The target is bis(5'-nucleosyl)-tetraphosphatase [asymmetrical], from Pancrustacea.

Target sequence: MAGCEVVKAAGFVIFRRQPALEYLLMQASYGIHHWTPPKGHVEQGEDLLQTAYRETEEEAGLSKNDLLLTNYSETINYEVNSKPKAVTYYLAELSDGASIKLSNEHQDYKWANLEDACKLVNFPEMQKVLRNCDTFLLSKK

Starting nanobody binder, numbered sequentially along its chain: QVQLQESGGGLVQPGGSLRLSCAASGTTISKAGLGWYRQAPGKERELVASIHVSDITNYAESVEGRFTISRDNVKNTLYLQMNSLKPEDTAMYYCRDMFSFSWGQGTQVTVSS

Predicted structure:
């Protein structure tokens, strides 16, 4: 039995208003070229929010000041190779004047409304996160 | 290097008010986002309020309308004005610098009759 605990990752669902809600998705430059928000594994000495910011800066070129943090987050739990994995997504708005700068790990990015974003991500757990984020943003008072 | 010192906590009756302060050194708060978090007994730390470098603010639903985050760039100090306090606001309150991700030591707020 390995001594490993839950594999943890974190990232951001990033939105903008143009004027309707759109979500940032990035296309991997490898494999089947899947679309996801920026995310990555927690490194030693980080909490989840630190990880989300670091991975977003590395993958999308967005600094902490380019993101307007909301109070919403959601964690997806599942297993990979019989190990539990948890991915936490924080929800943030892109600040005015910020621009995307992809790393070599991604070949394209897209701002998409909810319907198109769900088609691009092409798996139920991420589709559910996107729908929950959209519901939160539409119901915010 | 970065040091954050909270103060202003204490014991207060329901409906009362407190103003928390977070004095910062080793960083310039006008150039970074900042937040107030709290941790009630047996719970995880949760974000209560944040202020972006642009002065745009965000609040947890449970405190919106009652708490106000602000900062004084001259004194390099972050504030949390807490009004209409409830027993469920009882927690250790921490400030956090989003540039360094440093935490303060915390200040206890206890709301009890």
């Amino acid at each position: 039995m390995a001594g490993c605990e839950v594999v943890k990752a974190a990232g951001f669902v990033i939105f903008r208003r143009q004027p309707a809600l759109e979500y940032l998705l990035m296309q991997a430059s490898y494999g089947i070229h899947h679309w996801t928000p920026p995310k990555g594994h927690v490194e030693q000495g980080e909490d989840l929010l630190q990880t989300a910011y670091r991975e977003t800066e590395e993958e999308a070129g967005l600094s902490k000041n380019d993101l307007l943090l909301t109070n919403y987050s959601e964690t997806i739990n599942y297993e990979v190779n019989s190990k539990p994995k948890a991915v936490t997504y924080y929800l943030a708005e892109l600040s005015d004047g910020a621009s995307i700068k992809l790393s070599n790990e991604h070949q394209d990015y897209k701002w998409a409304n909810l319907e198109d974003a769900c088609k691009l991500v092409n798996f139920p757990e991420m589709q559910k996160v996107l729908r929950n984020c959209d519901t939160f943003l539409l119901s915010k008072k | 290097q970065v040091q954050l010192q909270e103060s202003g906590g204490g014991l207060v009756q329901p409906g009362g008010s407190l103003r928390l302060s977070c004095a910062a050194s080793g960083t310039t708060i006008s150039k970074a986002g900042l937040g107030w978090y709290r941790q009630a007994p047996g719970k995880e730390r949760e974000l209560v309020a944040s202020i972006h470098v642009s002065d745009i603010t965000n609040y947890a639903e449970s405190v919106e309308g009652r708490f106000t985050i602000s900062r004084d760039n001259v004194k390099n100090t972050l504030y949390l004005q807490m009004n209409s306090l409830k027993p469920e606001d009882t927690a250790m309150y921490y400030c956090r610098d989003m540039f360094s991700f440093s935490w303060g030591q915390g200040t206890q707020v206890t709301v009890s009759s």

Every structure and binding effect described here is computed from models of the complex, not measured.

Might the nanobody with I56->L and R96->K be expected to bind the target more poorly?

Prediction: Yes, much poorer binding is expected. In the starting design, I56 in CDR2 rests against target L68, and R96 in CDR3 forms a salt bridge with target D47. The mutations conserve hydrophobicity and charge, yet the variant cannot be placed reliably, so side-chain shape may matter at one or both positions.

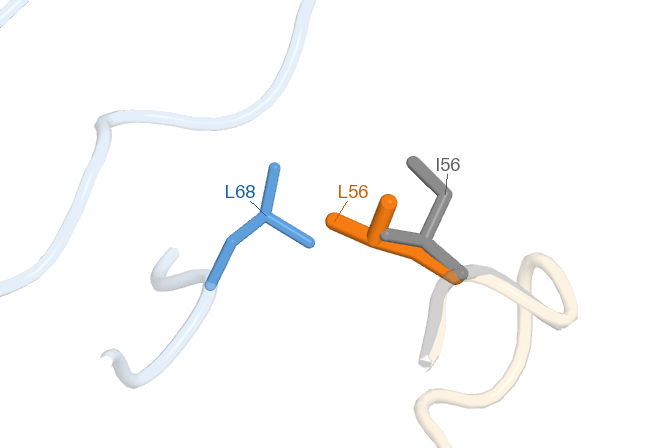
I56->L is overlaid on the earlier pose beside target L68, with the old side chain gray, the new one orange and target residues blue. Dashes in these pictures mark polar contacts in a single prediction; the text goes by what most predictions agree on, which may be fewer bonds.

Consider Y59->W with R96->K, again in the starting design. Does this raise, lower, or preserve binding?

Prediction: It should lower it greatly. Binder Y59 only grazes target N71, and no dependable complex emerges after the mutations. The two losses share lysine 96, which may lack the reach and broad charged head that arginine offers target D47.

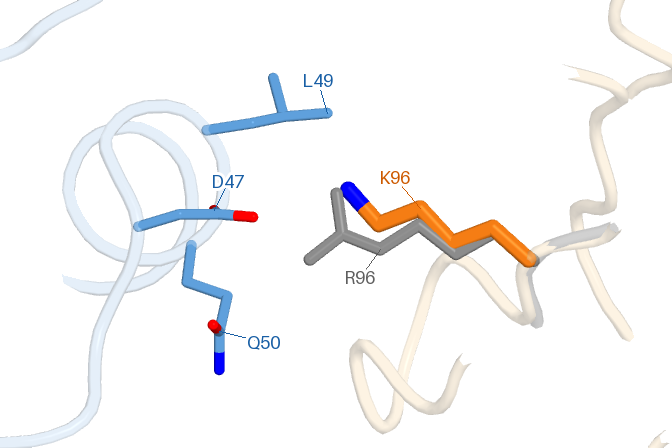
R96->K is overlaid on the earlier pose near target D47, L49 and Q50.

Would you expect S50->A with Y59->F to destabilise the starting complex?

Prediction: Yes, it is likely much less stable. Binder S50 lightly touches target L69, whereas alanine makes no lasting contact. F59 brushes target N71 and K140, and binder N58 gains a hydrogen bond to the target's L69 backbone. Each mutation removes a hydroxyl, but these small contact changes do not explain so large a loss.

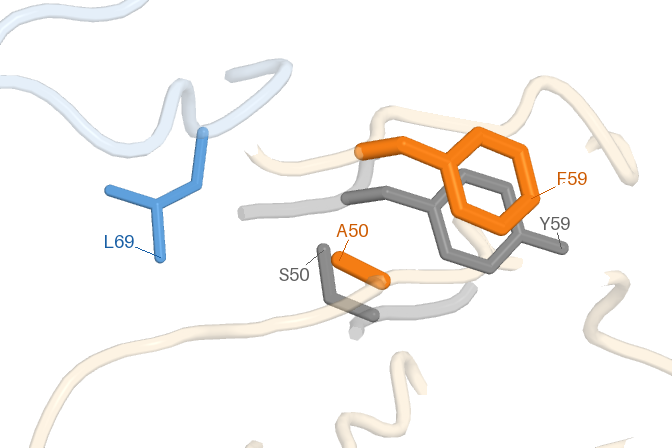
Y59->F and S50->A are shown with target L69.

Might the starting design bind more poorly with Y59->F and F101->W?

Prediction: No; it should bind better, and it becomes the best design so far. In CDR3, W101 lies against target Q50, Y53 and K64 as phenylalanine did, and its larger ring may cover these helical residues more fully. F59 now hydrogen-bonds to target N71 through its backbone. Binder R96 gains a hydrogen bond to target Q50, while binder M98 loses its packing against target L49. Neither mutation alone can be credited, though the tolerance of F59 here casts suspicion on S50->A in the previous design.

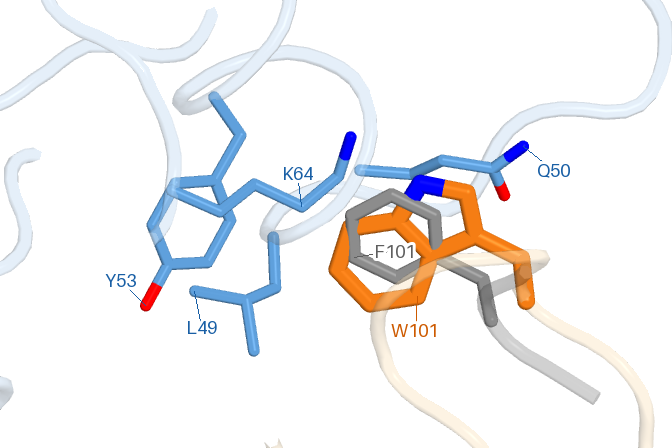
F101->W is shown with target L49, Q50, Y53 and K64.

Consider adding V53->L and S54->G to the best design so far. Does this raise, lower, or preserve binding?

Prediction: It should lower it sharply. Beforehand, binder V53 sits against target N65 and binder S54 skims target L68; afterwards, the binding arrangement is uncertain. Leucine may fit poorly, or glycine may loosen CDR2.

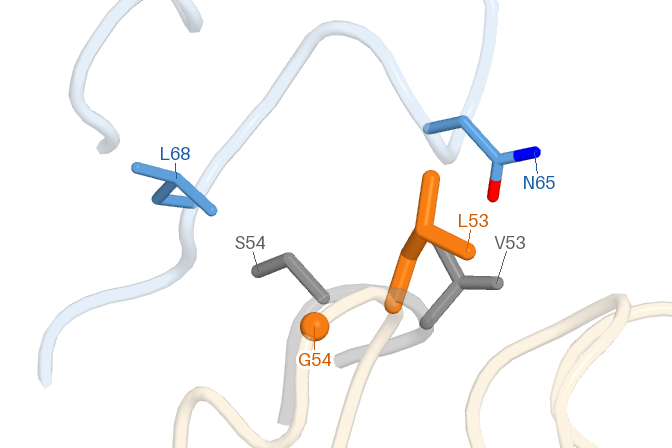
V53->L and S54->G are overlaid on the earlier pose near target N65 and L68.

Would you expect R96->K with W101->T to destabilise the complex?

Prediction: Yes, it is likely strongly destabilised. R96 engages target D47 and Q50, and W101 covers target Q50, Y53 and K64. The variant has no trustworthy placement, but small threonine could hardly replace an indole's surface, and lysine offers fewer hydrogen-bonding options than arginine.

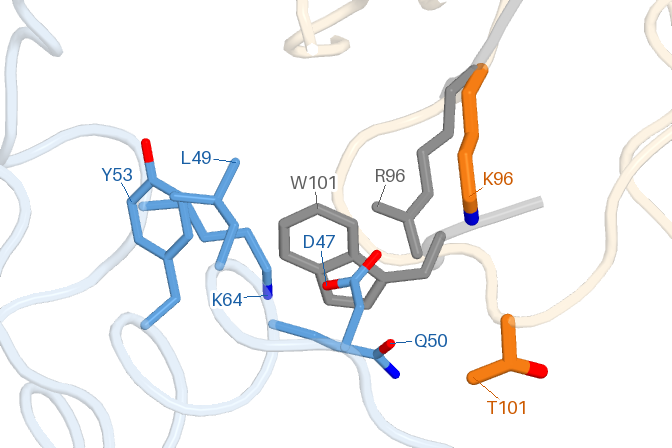
W101->T and R96->K are overlaid on the earlier pose near target D47, Q50, Y53 and K64.

Might the variant with S54->R and F99->L be expected to bind more poorly?

Prediction: Yes, far poorer binding is expected. Binder position 54 trades a faint contact with target L68 for faint ones with target S95 and D96. L99 grazes target K64, just as F99 does. The arginine gains no salt bridge, but these marginal contacts leave the size of the loss unexplained.

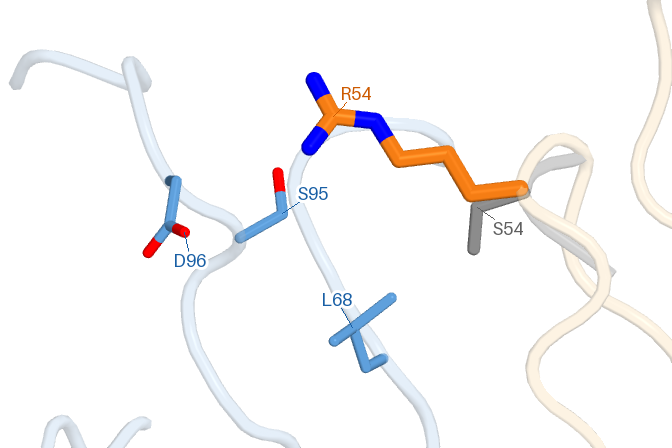
S54->R is shown with target L68, S95 and D96.

Consider R96->V with W101->N. Does this raise, lower, or preserve binding?

Prediction: It should lower it greatly. Valine cannot reproduce the salt bridge to target D47, and asparagine has no broad ring to lay against target Q50, Y53 and K64. Both changes plausibly weaken CDR3's hold, although the new contacts cannot be assigned with confidence.

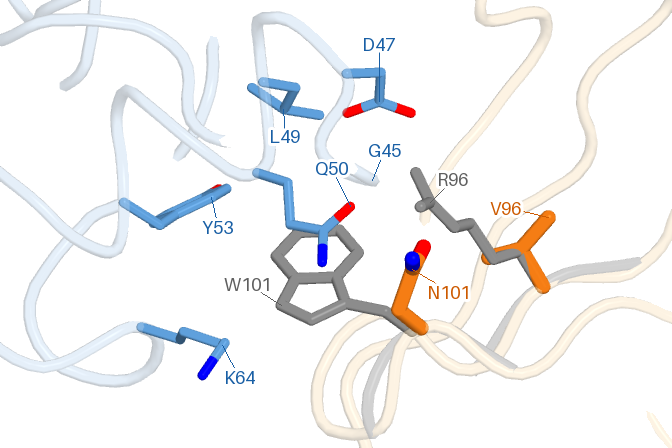
W101->N and R96->V are overlaid on the earlier pose near target D47, Q50, Y53 and K64.

Would you expect S54->A with F59->Y to destabilise the complex?

Prediction: Yes, probably by a wide margin. Alanine gives up serine's light touch on target L68, while the restored tyrosine keeps the backbone hydrogen bond to target N71. The contacts say little about why this design suffers. Serine may help shape CDR2, or phenylalanine may suit position 59 better in this setting.

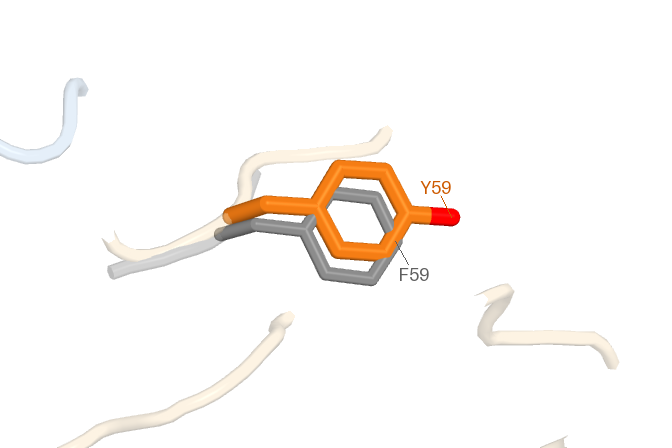
The binder's F59->Y mutation is shown close up.

Might the variant with L34->M and F99->D be expected to bind more poorly?

Prediction: No; it should bind better, and both mutations join the best design so far. Position 34 in CDR1 has no persistent target contact as either residue, and position 99 only brushes target K64 before and after. Aspartate may complement that lysine's positive charge, though no salt bridge appears, or methionine may adjust the nanobody's core. The contacts do not settle it.

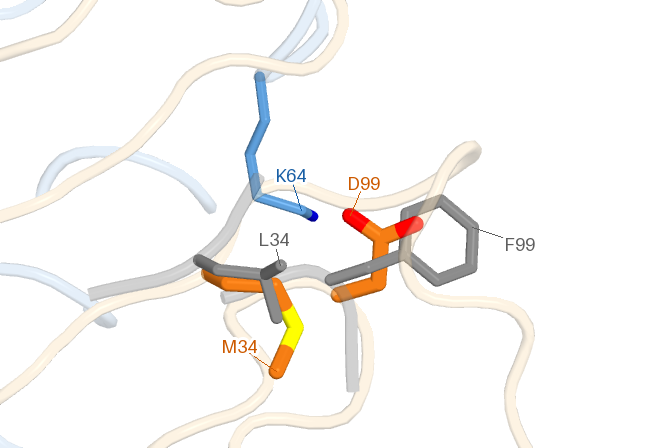
F99->D and L34->M are shown with target K64.

Consider V53->I with R96->S. Does this raise, lower, or preserve binding?

Prediction: It should lower it steeply. Isoleucine adds bulk where binder V53 meets target N65, and short, neutral serine replaces the arginine that reaches target D47 and Q50. No reliable arrangement results. Losing arginine is the likelier cause, given the other designs that replace it.

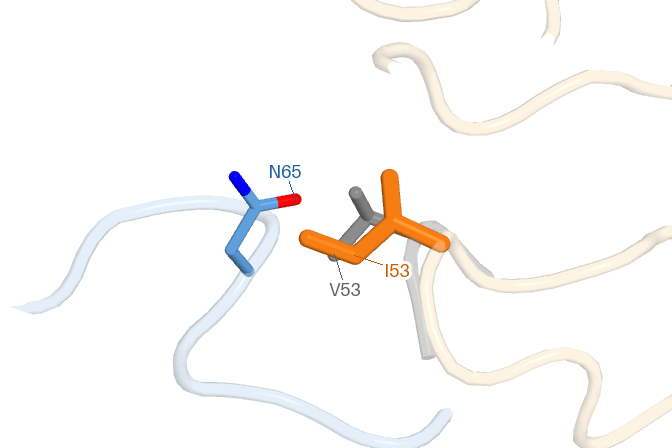
V53->I is shown with target N65.

Would you expect S54->M with W101->K to destabilise the complex?

Prediction: Yes, it is likely far less stable. Methionine enlarges a small residue beside target L68, while lysine puts a flexible, charged chain where a flat ring meets target Q50, Y53 and K64. The variant's position is uncertain, but lost aromatic packing would fit the threonine and asparagine results too.

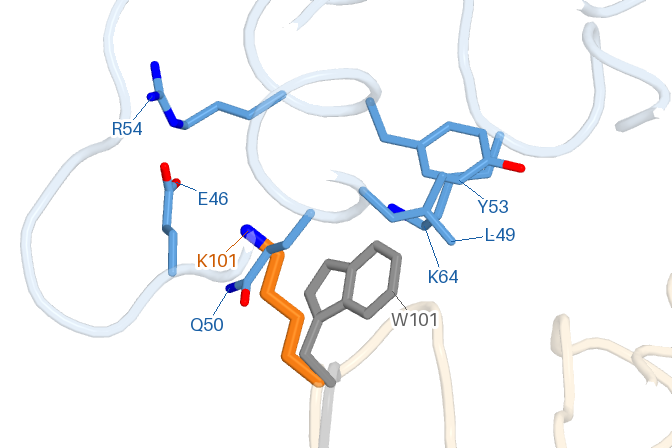
W101->K is overlaid on the earlier pose near target L49, Q50, Y53 and K64.

Might the variant with S54->G and N58->L be expected to bind more poorly?

Prediction: Yes, much poorer binding is expected. In the best design so far, N58 nestles against target T70 and N71 and hydrogen-bonds to their backbone. Leucine is similar in size, but its side chain cannot make those bonds. Glycine also removes the serine beside target L68, and with no convincing model of the complex, either mutation could be responsible.

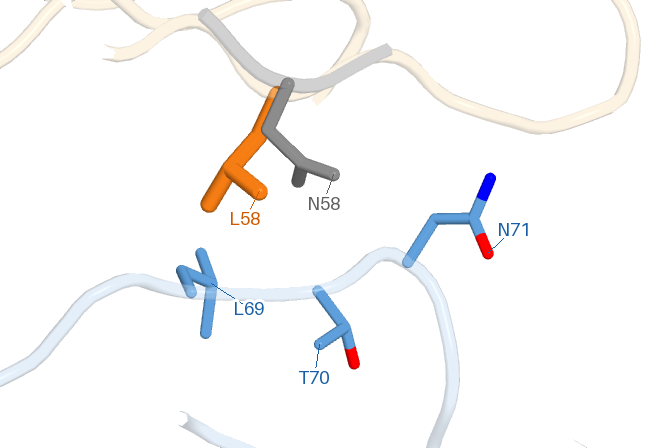
N58->L is overlaid on the earlier pose near target L69, T70 and N71.

Consider F59->V with R96->G. Does this raise, lower, or preserve binding?

Prediction: It should lower it greatly. V59 keeps the hydrogen bond to target N71, which uses the binder's backbone. G96 loses both the salt bridge to target D47 and the hydrogen bond to target Q50, and new packing of binder W101 against target L49 does not compensate. This points to the missing arginine, although removing the ring at 59 may also cost something.

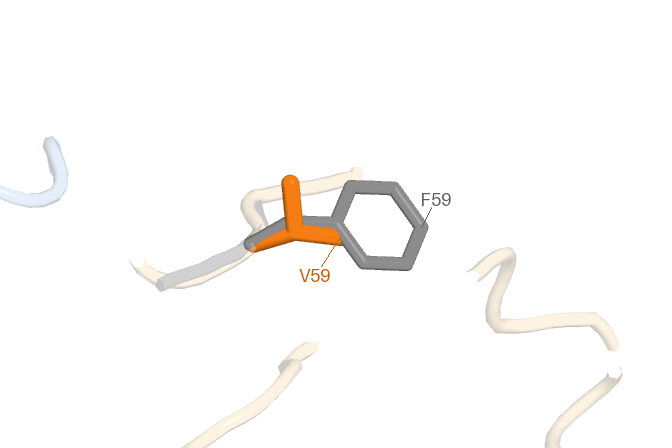
The binder's F59->V mutation is shown close up.

Would you expect S54->I with N58->G to destabilise the complex?

Prediction: Yes, it is likely severely destabilised. Glycine removes the amide that suits the target backbone at T70 and N71, and isoleucine adds branched bulk near target L68. The variant cannot be docked with confidence, but lost hydrogen bonding would be consistent with both leucine and glycine at 58.

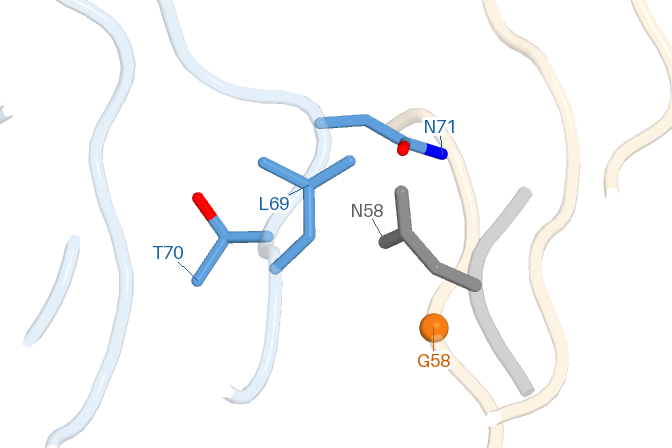
N58->G is shown with target L69, T70 and N71.

Might the variant with G33->N and I56->V be expected to bind more poorly?

Prediction: No; it should bind better, and both mutations are carried forward. Where glycine in CDR1 has no stable contact, N33 supplies an amide that hydrogen-bonds to target N65. The smaller V56 still rests on target L68. Binder H52 gains a hydrogen bond to the target's K64 backbone, and binder W101 adds packing against target L49. The N33 bond is an appealing explanation, but valine may also help CDR2 settle.

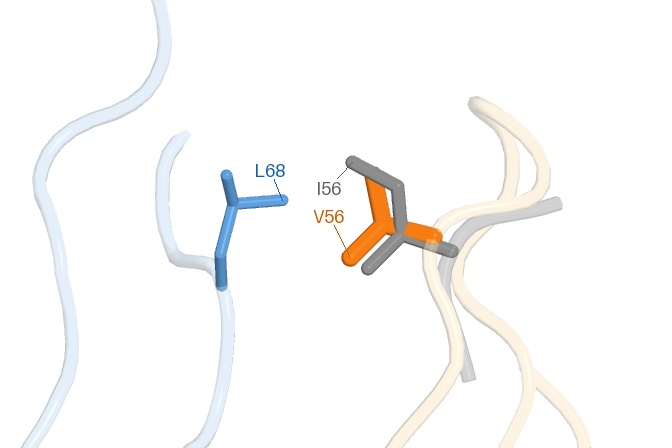
I56->V is shown with target L68.

Consider V56->W with R96->Y. Does this raise, lower, or preserve binding?

Prediction: It should lower it drastically. Tryptophan may be too large for the place valine fills against target L68, and tyrosine has no positive charge to pair with target D47. The new complex is too uncertain to confirm either explanation.

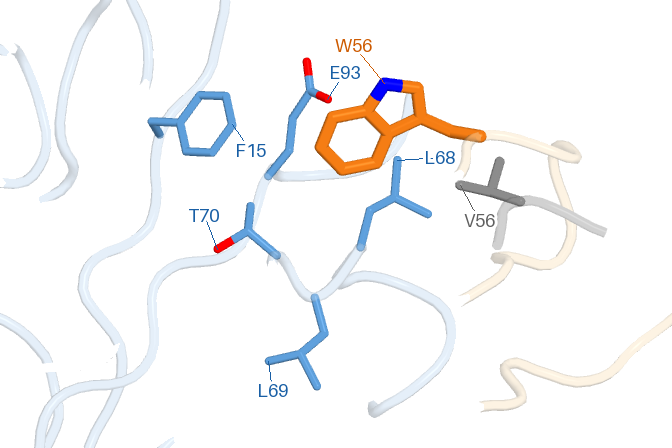
V56->W is shown with target F15, L68, L69, T70 and E93.

Would you expect N58->G with R96->S to destabilise the complex?

Prediction: Yes, it is likely much less stable. Binder N58 lies along target L69, T70 and N71, while binder R96 holds target D47 and Q50. No dependable arrangement remains, plausibly because two separate polar anchors disappear together.

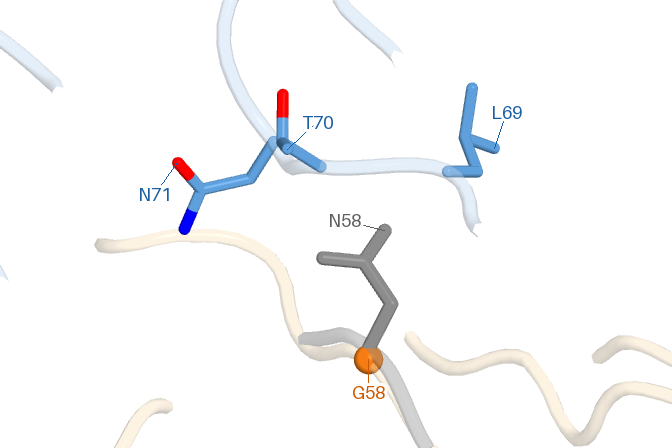
N58->G is overlaid on the earlier pose near target L69, T70 and N71.

Which design is best overall?

Prediction: The one carrying G33->N, L34->M, I56->V, Y59->F, F99->D and F101->W. It is expected to bind far better than the starting design, and its interface is modelled with confidence.

Final sequence: QVQLQESGGGLVQPGGSLRLSCAASGTTISKANMGWYRQAPGKERELVASIHVSDVTNFAESVEGRFTISRDNVKNTLYLQMNSLKPEDTAMYYCRDMDSWSWGQGTQVTVSS

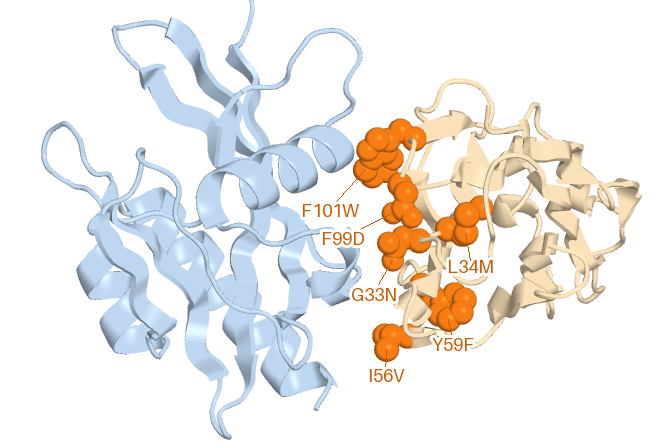
The whole final complex is shown with the target pale blue, the binder pale orange and the side chains that differ from the start as orange spheres.

What does this target want from a binder?

In CDR3, the predictions favor arginine at 96, pairing with target D47 and hydrogen-bonding to Q50, and a broad aromatic at 101, where tryptophan covers target L49, Q50, Y53 and K64.

Along the target stretch from K64 to N71, they favor hydrogen-bonding side chains alongside compact hydrophobic ones. Binder H52 bonds to the target backbone at K64, N65 and L67, binder N58 to the backbone at T70 and N71, and binder N33 to target N65. The binder's V53 and V56 rest against target N65 and L68 respectively. Binder F59 adds a backbone bond to target N71, and E64 in the nanobody framework forms a salt bridge with target K140. Binder M34 and D99 are favored as a pair, for reasons the contacts leave open.

The predictions argue against replacing binder R96, even with lysine, removing the ring at 101 or the amide at 58, and enlarging the valines at 53 and 56. They also favor keeping binder S50 and S54 despite their sparse contacts. Because every mutation comes with a partner, these preferences for single positions remain inferences.